# Fitting a nanobody to a pentatricopeptide repeat protein

How can a nanobody cover a greasy helical surface while also satisfying the charged groups around it? That is the problem posed by this site on a pentatricopeptide repeat-containing protein from Solanum. All structures and outcomes here are computed predictions, not laboratory measurements.

Target sequence: MEKRISRKARTAYASLISLHTNLQNKDEVFRIWKEMKSIFRKVNDIEYSCIISSLLKQGEFGEAMNLYSEWEAVSVTKDTRIANLILAAYIKPK

Starting nanobody: QVQLVESGGGLVQAGGSLRLSCAASESSLRIFLMGWFRQAPGPEREFVATILISSGITYYRNSVKGRFTISRDNAKNTVYLQMNNMKPEDTAVYYCAALAGDRYSSSNYLDYWGQGTQVTVSS

In silico complex, binder last:
């Protein structure tokens, strides 16, 4: 029960982040993210990917890097998907 | 205000090796990644390799995979590019780059660049 409820709640938050990313509403994306962190004991790699991707799409590269550093400090795995998001944004022509 | 100083460029025969170094100055800024770009005659700098400073995760341009290796020295804010089995098409000016920003203000995030070092591969 707790596991199913947690998955539904996490999916709802990911959908809200995606919605507000498409609306270019940076402040709401940050508010939703902070609420997620207060509700869940652990934020999974999928949720970090979601917020980092949102911030990169909105041009908030510095904030995306801050969250990458936060994820890196708490991750027990080296999930290359999150690193690839950062690298893909960084290696574009300058 | 991160200063990047490259060294190790020069002339090498095809099939040879060179090792580039890039030292980052001490700074209040957080360096998130460092890497190498190169510019042959033409308008754009092309990506070569990058490393995330805290994790050590690396990424390479496809044409250099297996030949080039990027690494870092945690104590010195220095990255290295080991270039093996070099080819004439590797001839370029190699630029060290860093992505760094103020940990208290994301609006100050910037790309920083070295002056470049010439690498020439003779056939």
């Amino acid at each position: 029960m707790e596991k199913r409820i947690s998955r539904k709640a996490r999916t709802a938050y990911a959908s809200l982040i995606s919605l507000h990313t498409n609306l270019q509403n940076k402040d709401e994306v940050f508010r939703i993210w902070k609420e997620m962190k207060s509700i869940f004991r652990k934020v999974n790699d999928i949720e970090y990917s979601c917020i980092i991707s949102s911030l990169l799409k909105q041009g908030e590269f510095g904030e995306a890097m801050n969250l990458y550093s936060e994820w890196e400090a708490v991750s027990v795995t080296k999930d290359t998907r999150i690193a690839n998001l950062i690298l893909a944004a960084y290696i574009k022509p300058k | 205000q991160v200063q990047l100083v490259e060294s190790g460029g020069g002339l090498v025969q095809a099939g040879g090796s060179l090792r580039l170094s890039c030292a980052a100055s001490e700074s209040s800024l957080r360096i998130f990644l460092m890497g190498w770009f190169r510019q042959a005659p033409g308008p754009e700098r092309e990506f070569v390799a990058t490393i995330l400073i805290s994790s050590g995760i690396t990424y390479y341009r496809n044409s250099v995979k297996g030949r080039f290796t990027i690494s870092r020295d945690n104590a010195k804010n220095t990255v290295y590019l080991q270039m093996n089995n070099m080819k004439p098409e590797d001839t370029a000016v190699y630029y060290c780059a860093a992505l760094a920003g103020d940990r208290y203000s994301s609006s100050n995030y910037l790309d920083y660049w070295g002056q470049g070092t010439q690498v020439t591969v003779s056939s």

Numbering runs sequentially along each chain, not by an antibody scheme. Each candidate carries substitutions in the binder and is compared with the reference, the best design so far.

## The loops and the target's helices

Do isoleucine 57 to threonine and serine 106 to threonine make a better binder? No, it is predicted to be no different. Position 57 only grazes the target either way. Thr106 loses serine's hydrogen bond to target Glu63, which suggests that bond is dispensable.

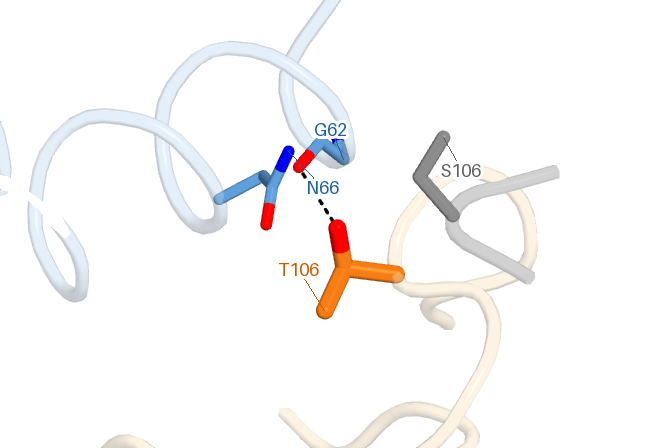
Serine 106 to threonine near target Gly62 and Asn66, with the old binder overlaid on the new pose, the old side chain gray, the new orange and the target blue. Each close-up shows one of several predicted models, with close polar atoms joined by dashes; the text follows the consensus of the predictions, so the two can differ.

Gain, loss or no change from leucine 99 to glutamate with serine 106 to asparagine? A predicted loss. Leu99 rests on target Phe61, Met65 and Tyr90, where a carboxylate may be unwelcome, but the candidate has no reliable pose to check.

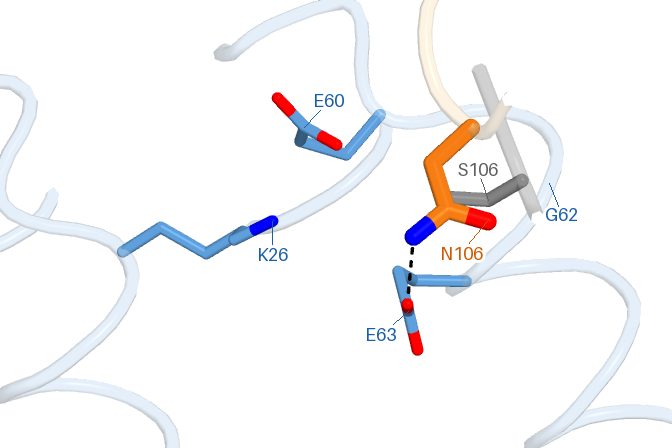
Serine 106 to asparagine, with target Glu60, Gly62 and Glu63.

With phenylalanine 32 to tyrosine and tyrosine 109 to arginine, would the binder lose grip? Yes, its modelled grip would loosen. The original rings lie against target Met65 and Gly62, respectively. Both replacements are more polar, though their placement is too uncertain to blame either.

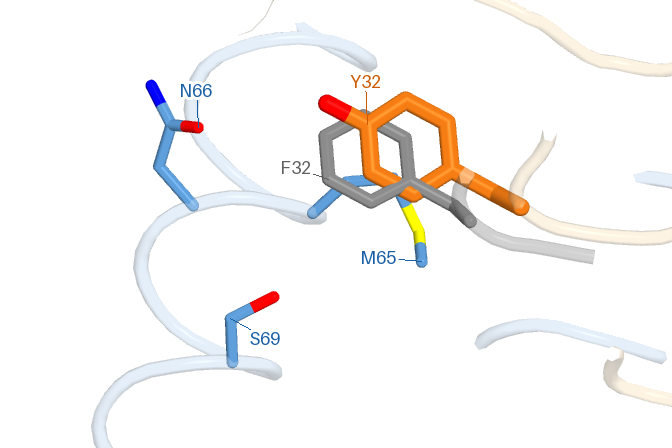
Phenylalanine 32 to tyrosine, with target Met65, Asn66 and Ser69.

Is binding impaired by leucine 33 to isoleucine with serine 55 to arginine? Not at all; predicted binding is greatly enhanced. Ile33 keeps target Tyr90 and adds Leu87. Where Ser55 has no steady partner, Arg55 lies against target Trp71, forms a salt bridge with Glu72 and hydrogen-bonds to the Thr77 backbone. Both substitutions enter the reference.

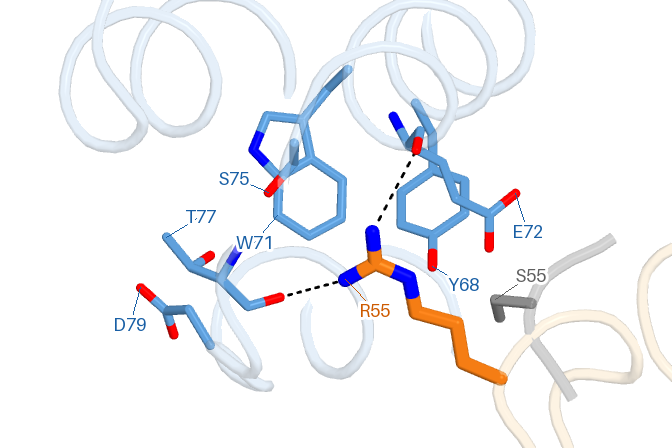
Serine 55 to arginine, with target Trp71, Glu72 and Thr77.

## Around the target's last helix

Consider isoleucine 53 to tryptophan with aspartate 111 to lysine. Do they raise, lower or preserve binding? They sharply lower predicted binding. Neither residue at 53 holds the target. Lys111 finds the backbone of target Tyr90 and Lys92, but gives up aspartate's salt bridge to Lys94, and the like charges may repel.

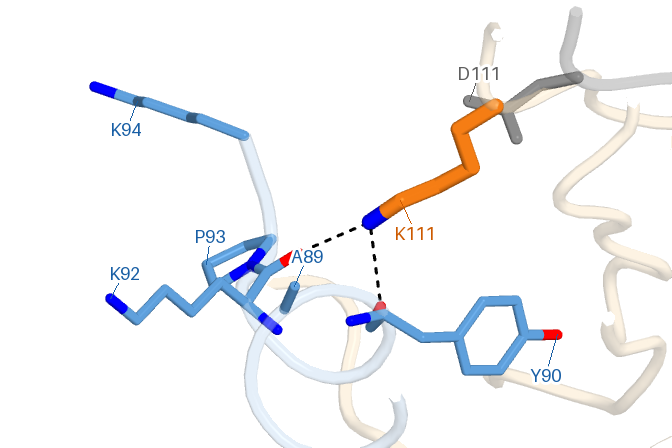
Aspartate 111 to lysine, with target Tyr90, Lys92 and Lys94.

Do alanine 97 to tryptophan and alanine 98 to methionine make a better binder? No, a much worse one in the prediction. Both alanines just brush target Tyr90. Larger side chains may crowd the base of CDR3, though no dependable pose shows this.

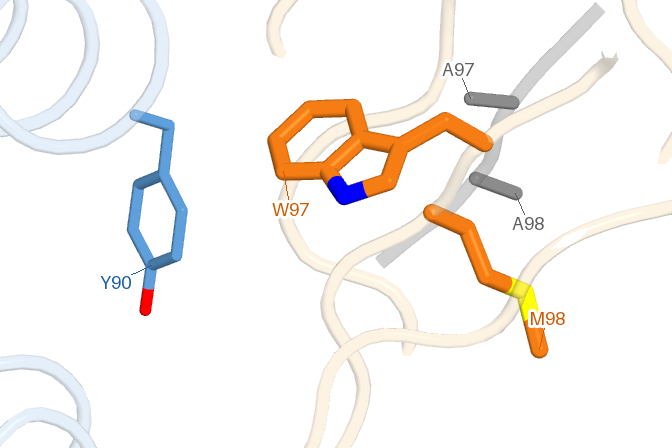
Alanine 97 to tryptophan and alanine 98 to methionine, with target Tyr90.

Gain, loss or no change from tyrosine 59 to tryptophan with alanine 98 to proline? A large computed loss, with no settled pose. Tyr59 covers target Leu87 and Ile91. The bigger ring might fit badly there, or proline might distort the strand leading into CDR3.

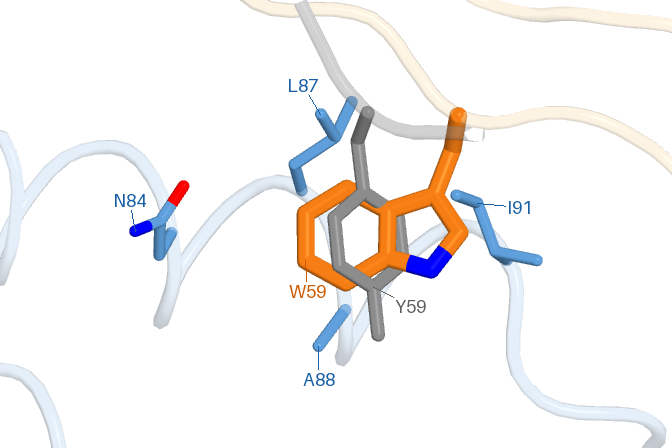
Tyrosine 59 to tryptophan, with target Leu87, Ala88 and Ile91.

Would isoleucine 33 to phenylalanine, leucine 99 to valine and tyrosine 109 to glycine cost the binder its grip? Yes, its predicted grip would loosen greatly. Ile33 and Leu99 both touch target Tyr90, while Tyr109 spans Gly62, Met65 and Asn66. Reshaping all three probably spoils the fit, but the new contacts are unresolved.

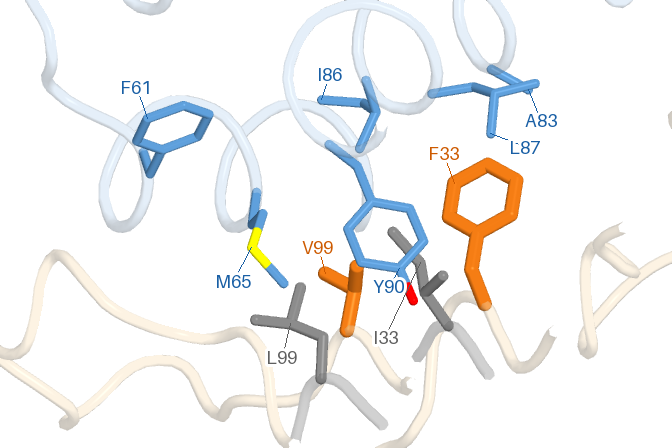
Isoleucine 33 to phenylalanine and leucine 99 to valine, with target Phe61, Met65, Leu87 and Tyr90.

Is binding impaired by isoleucine 33 to threonine, isoleucine 57 to phenylalanine and serine 107 to aspartate? Yes, according to the model. Thr33 loses target Leu87, and position 57 trades Ala83 for Lys78. Asp107 drops serine's hydrogen bond to target Glu63, perhaps because the two acids repel.

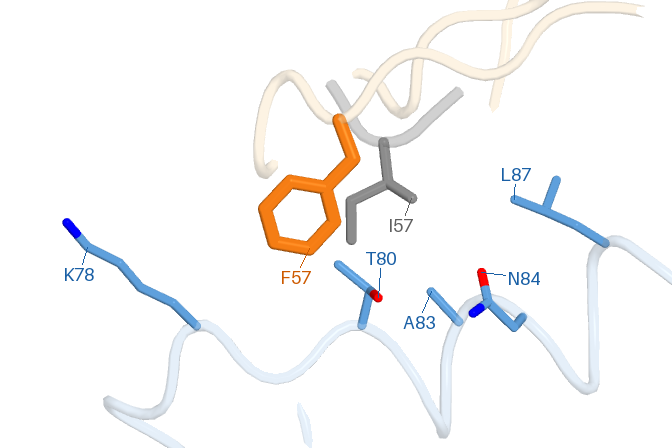
Isoleucine 57 to phenylalanine, with target Lys78, Thr80 and Ala83.

## The polar edges

Consider arginine 30 to isoleucine with isoleucine 33 to valine. Is binding raised, lowered or preserved? It is predicted to fall. Val33 still reaches target Leu87 and Tyr90, whereas Ile30 cannot replace arginine's salt bridge to target Glu72. That lost pairing is a plausible cause, though the smaller valine may contribute.

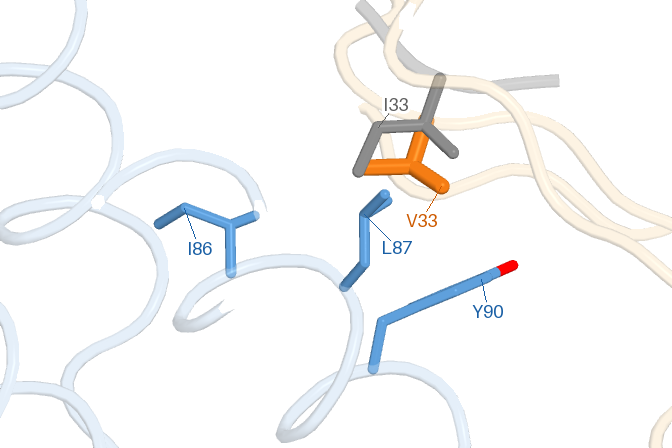
Isoleucine 33 to valine, with target Ile86, Leu87 and Tyr90.

Do serine 54 to isoleucine, serine 107 to alanine and aspartate 111 to leucine make a better binder? No, the expected result is far worse. These hydrocarbon side chains cannot reproduce the polar links to target Glu72, Glu63 and Lys94, respectively, and no credible pose emerges.

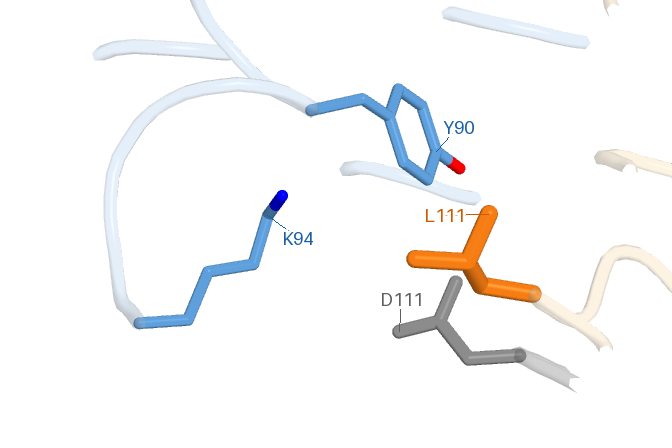
Aspartate 111 to leucine, with target Tyr90 and Lys94.

Gain, loss or no change from phenylalanine 32 to tyrosine with aspartate 111 to tryptophan? A large predicted loss. Tyr32 keeps target Met65. Trp111 settles on target Tyr90 without the Lys94 salt bridge, while binder Phe37 and Thr50 lose Tyr90. The new ring may disturb its neighbours.

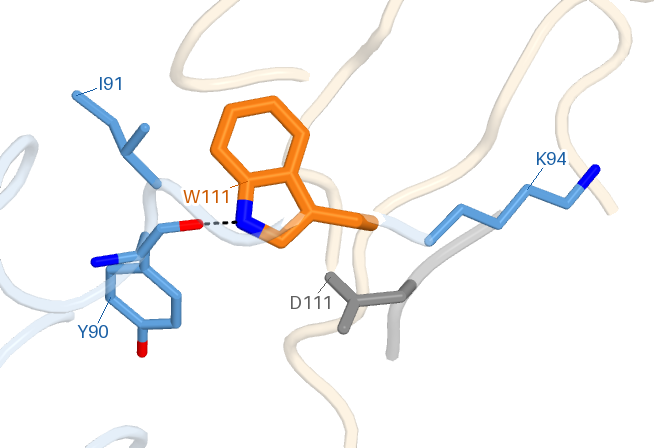
Aspartate 111 to tryptophan, with target Tyr90, Ile91 and Lys94.

## CDR2 and the neighbouring hydrophobic contacts

With threonine 50 to leucine, serine 54 to histidine and aspartate 102 to asparagine, would the binder lose grip? No, its modelled grip would tighten. Thr50 touches only target Tyr90, while Leu50 also covers Leu87 and Ile91, a plausible benefit on this greasy patch. His54 leans on target Glu72 in place of serine's hydrogen bond, and the previously idle position 102 skims Asn66. Although binder Arg55 loses its salt bridge, this candidate becomes the reference.

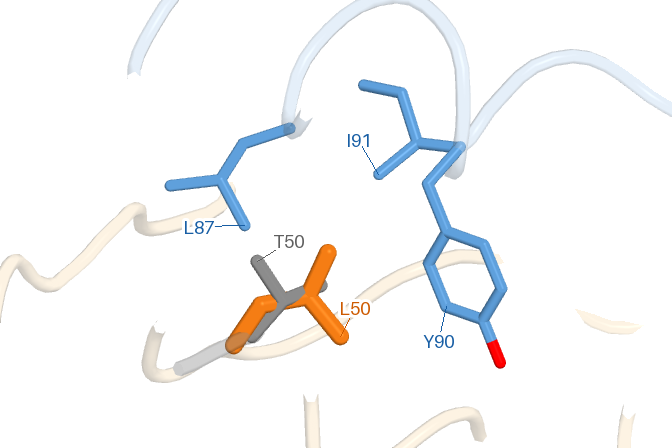
Threonine 50 to leucine, with target Leu87, Tyr90 and Ile91.

Is binding impaired by isoleucine 57 to phenylalanine with tyrosine 59 to arginine? No, it is enhanced in the prediction. Phe57 keeps target Thr80 and Ala83 and adds Asn84 and Leu87. Arg59 loses target Ala88 but retains Leu87 and Ile91, presumably through its hydrocarbon stem. The pair is carried forward. Phe57 sits differently than in its earlier candidate, so its neighbours probably matter.

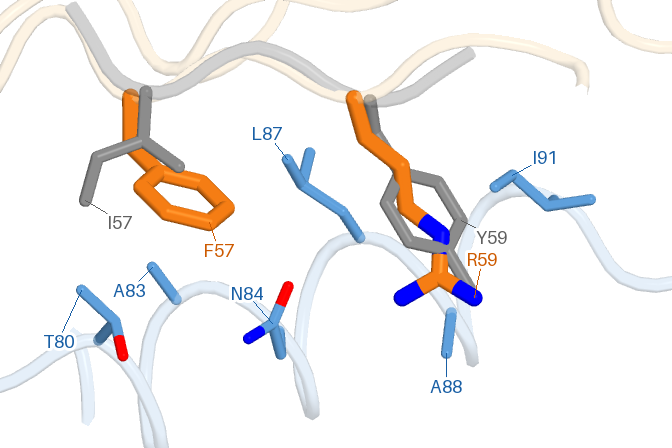
Isoleucine 57 to phenylalanine and tyrosine 59 to arginine, with target Thr80, Ala83, Asn84, Leu87 and Ile91.

Consider arginine 55 to threonine with arginine 59 to tyrosine. Do they raise, lower or preserve binding? They lower computed binding. Arg55 hydrogen-bonds to the backbone of target Glu72, Ser75 and Thr77, a network that seems beyond the short threonine's reach. Tyr59 also lets go of target Ile91.

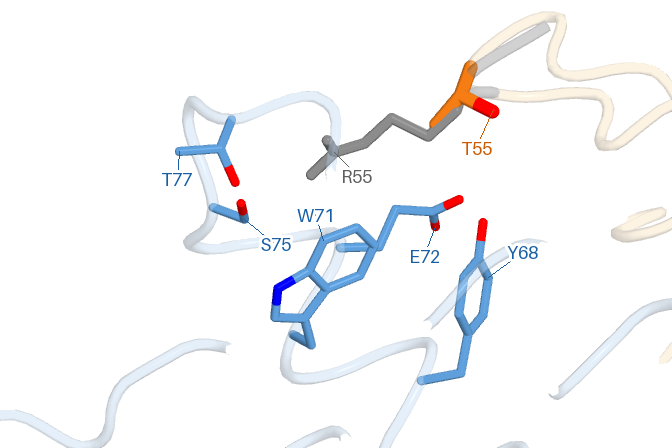
Arginine 55 to threonine, with target Trp71, Glu72, Ser75 and Thr77.

Do isoleucine 33 to leucine and leucine 99 to lysine make a better binder? No, the prediction is about the same. Both keep target Tyr90, but position 33 loses Leu87, and 99 loses Phe61 and Met65. The pose shifts, and new contacts, including binder Asn108 against target Phe61, may compensate.

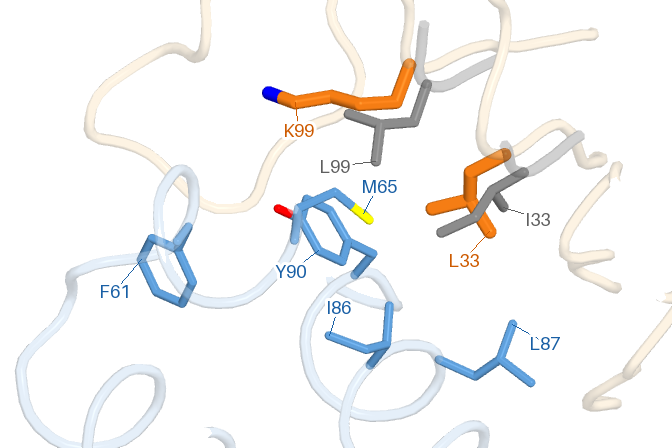
Isoleucine 33 to leucine and leucine 99 to lysine, with target Phe61, Met65, Leu87 and Tyr90.

Gain, loss or no change from isoleucine 33 to leucine, histidine 54 to arginine and phenylalanine 57 to isoleucine? Essentially no predicted change. Arg54 touches target Glu72 as histidine does. Positions 33 and 57 both lose target Leu87, and the contacts do not explain why this costs so little.

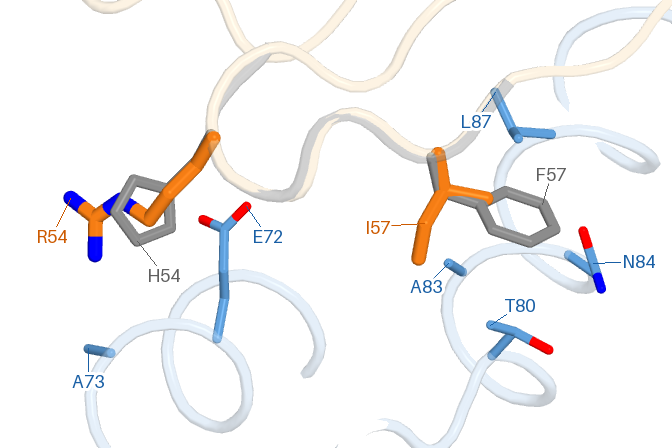
Phenylalanine 57 to isoleucine and histidine 54 to arginine, with target Glu72, Thr80, Ala83 and Leu87.

## What the target wants

The best design carries Ile33, Leu50, His54, Arg55, Phe57, Arg59 and Asn102. It is predicted to bind far better than the start, with moderate confidence in the modelled interface.

Final nanobody: QVQLVESGGGLVQAGGSLRLSCAASESSLRIFIMGWFRQAPGPEREFVALILIHRGFTRYRNSVKGRFTISRDNAKNTVYLQMNNMKPEDTAVYYCAALAGNRYSSSNYLDYWGQGTQVTVSS

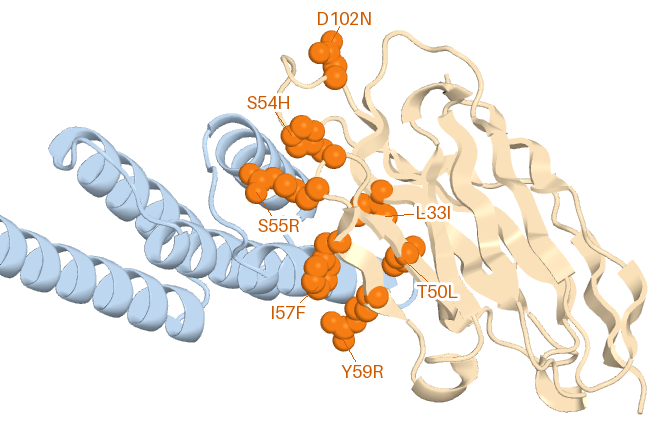
The final complex, with the target pale blue, the binder pale orange and side chains that differ from the start as orange spheres.

No substitution appears alone, so these preferences are inferences. The predictions favor hydrophobic cover over target Leu87, Tyr90 and Ile91, from binder Leu50, Phe37, Phe47 and isoleucine or leucine at 33, with Phe57 and Arg59 alongside. Binder Phe32, Leu99 and Tyr109 cover the area around target Met65, although lysine at 99 is tolerated in a shifted pose.

At the edges, the predictions favor a long hydrogen-bond donor, binder Arg55, reaching the target backbone from Glu72 to Thr77, and an acid, binder Asp111, facing target Lys94. They argue against replacing that aspartate, adding bulk at binder positions 97 and 98, putting tyrosine at 32, or placing an acid at 99 or 107.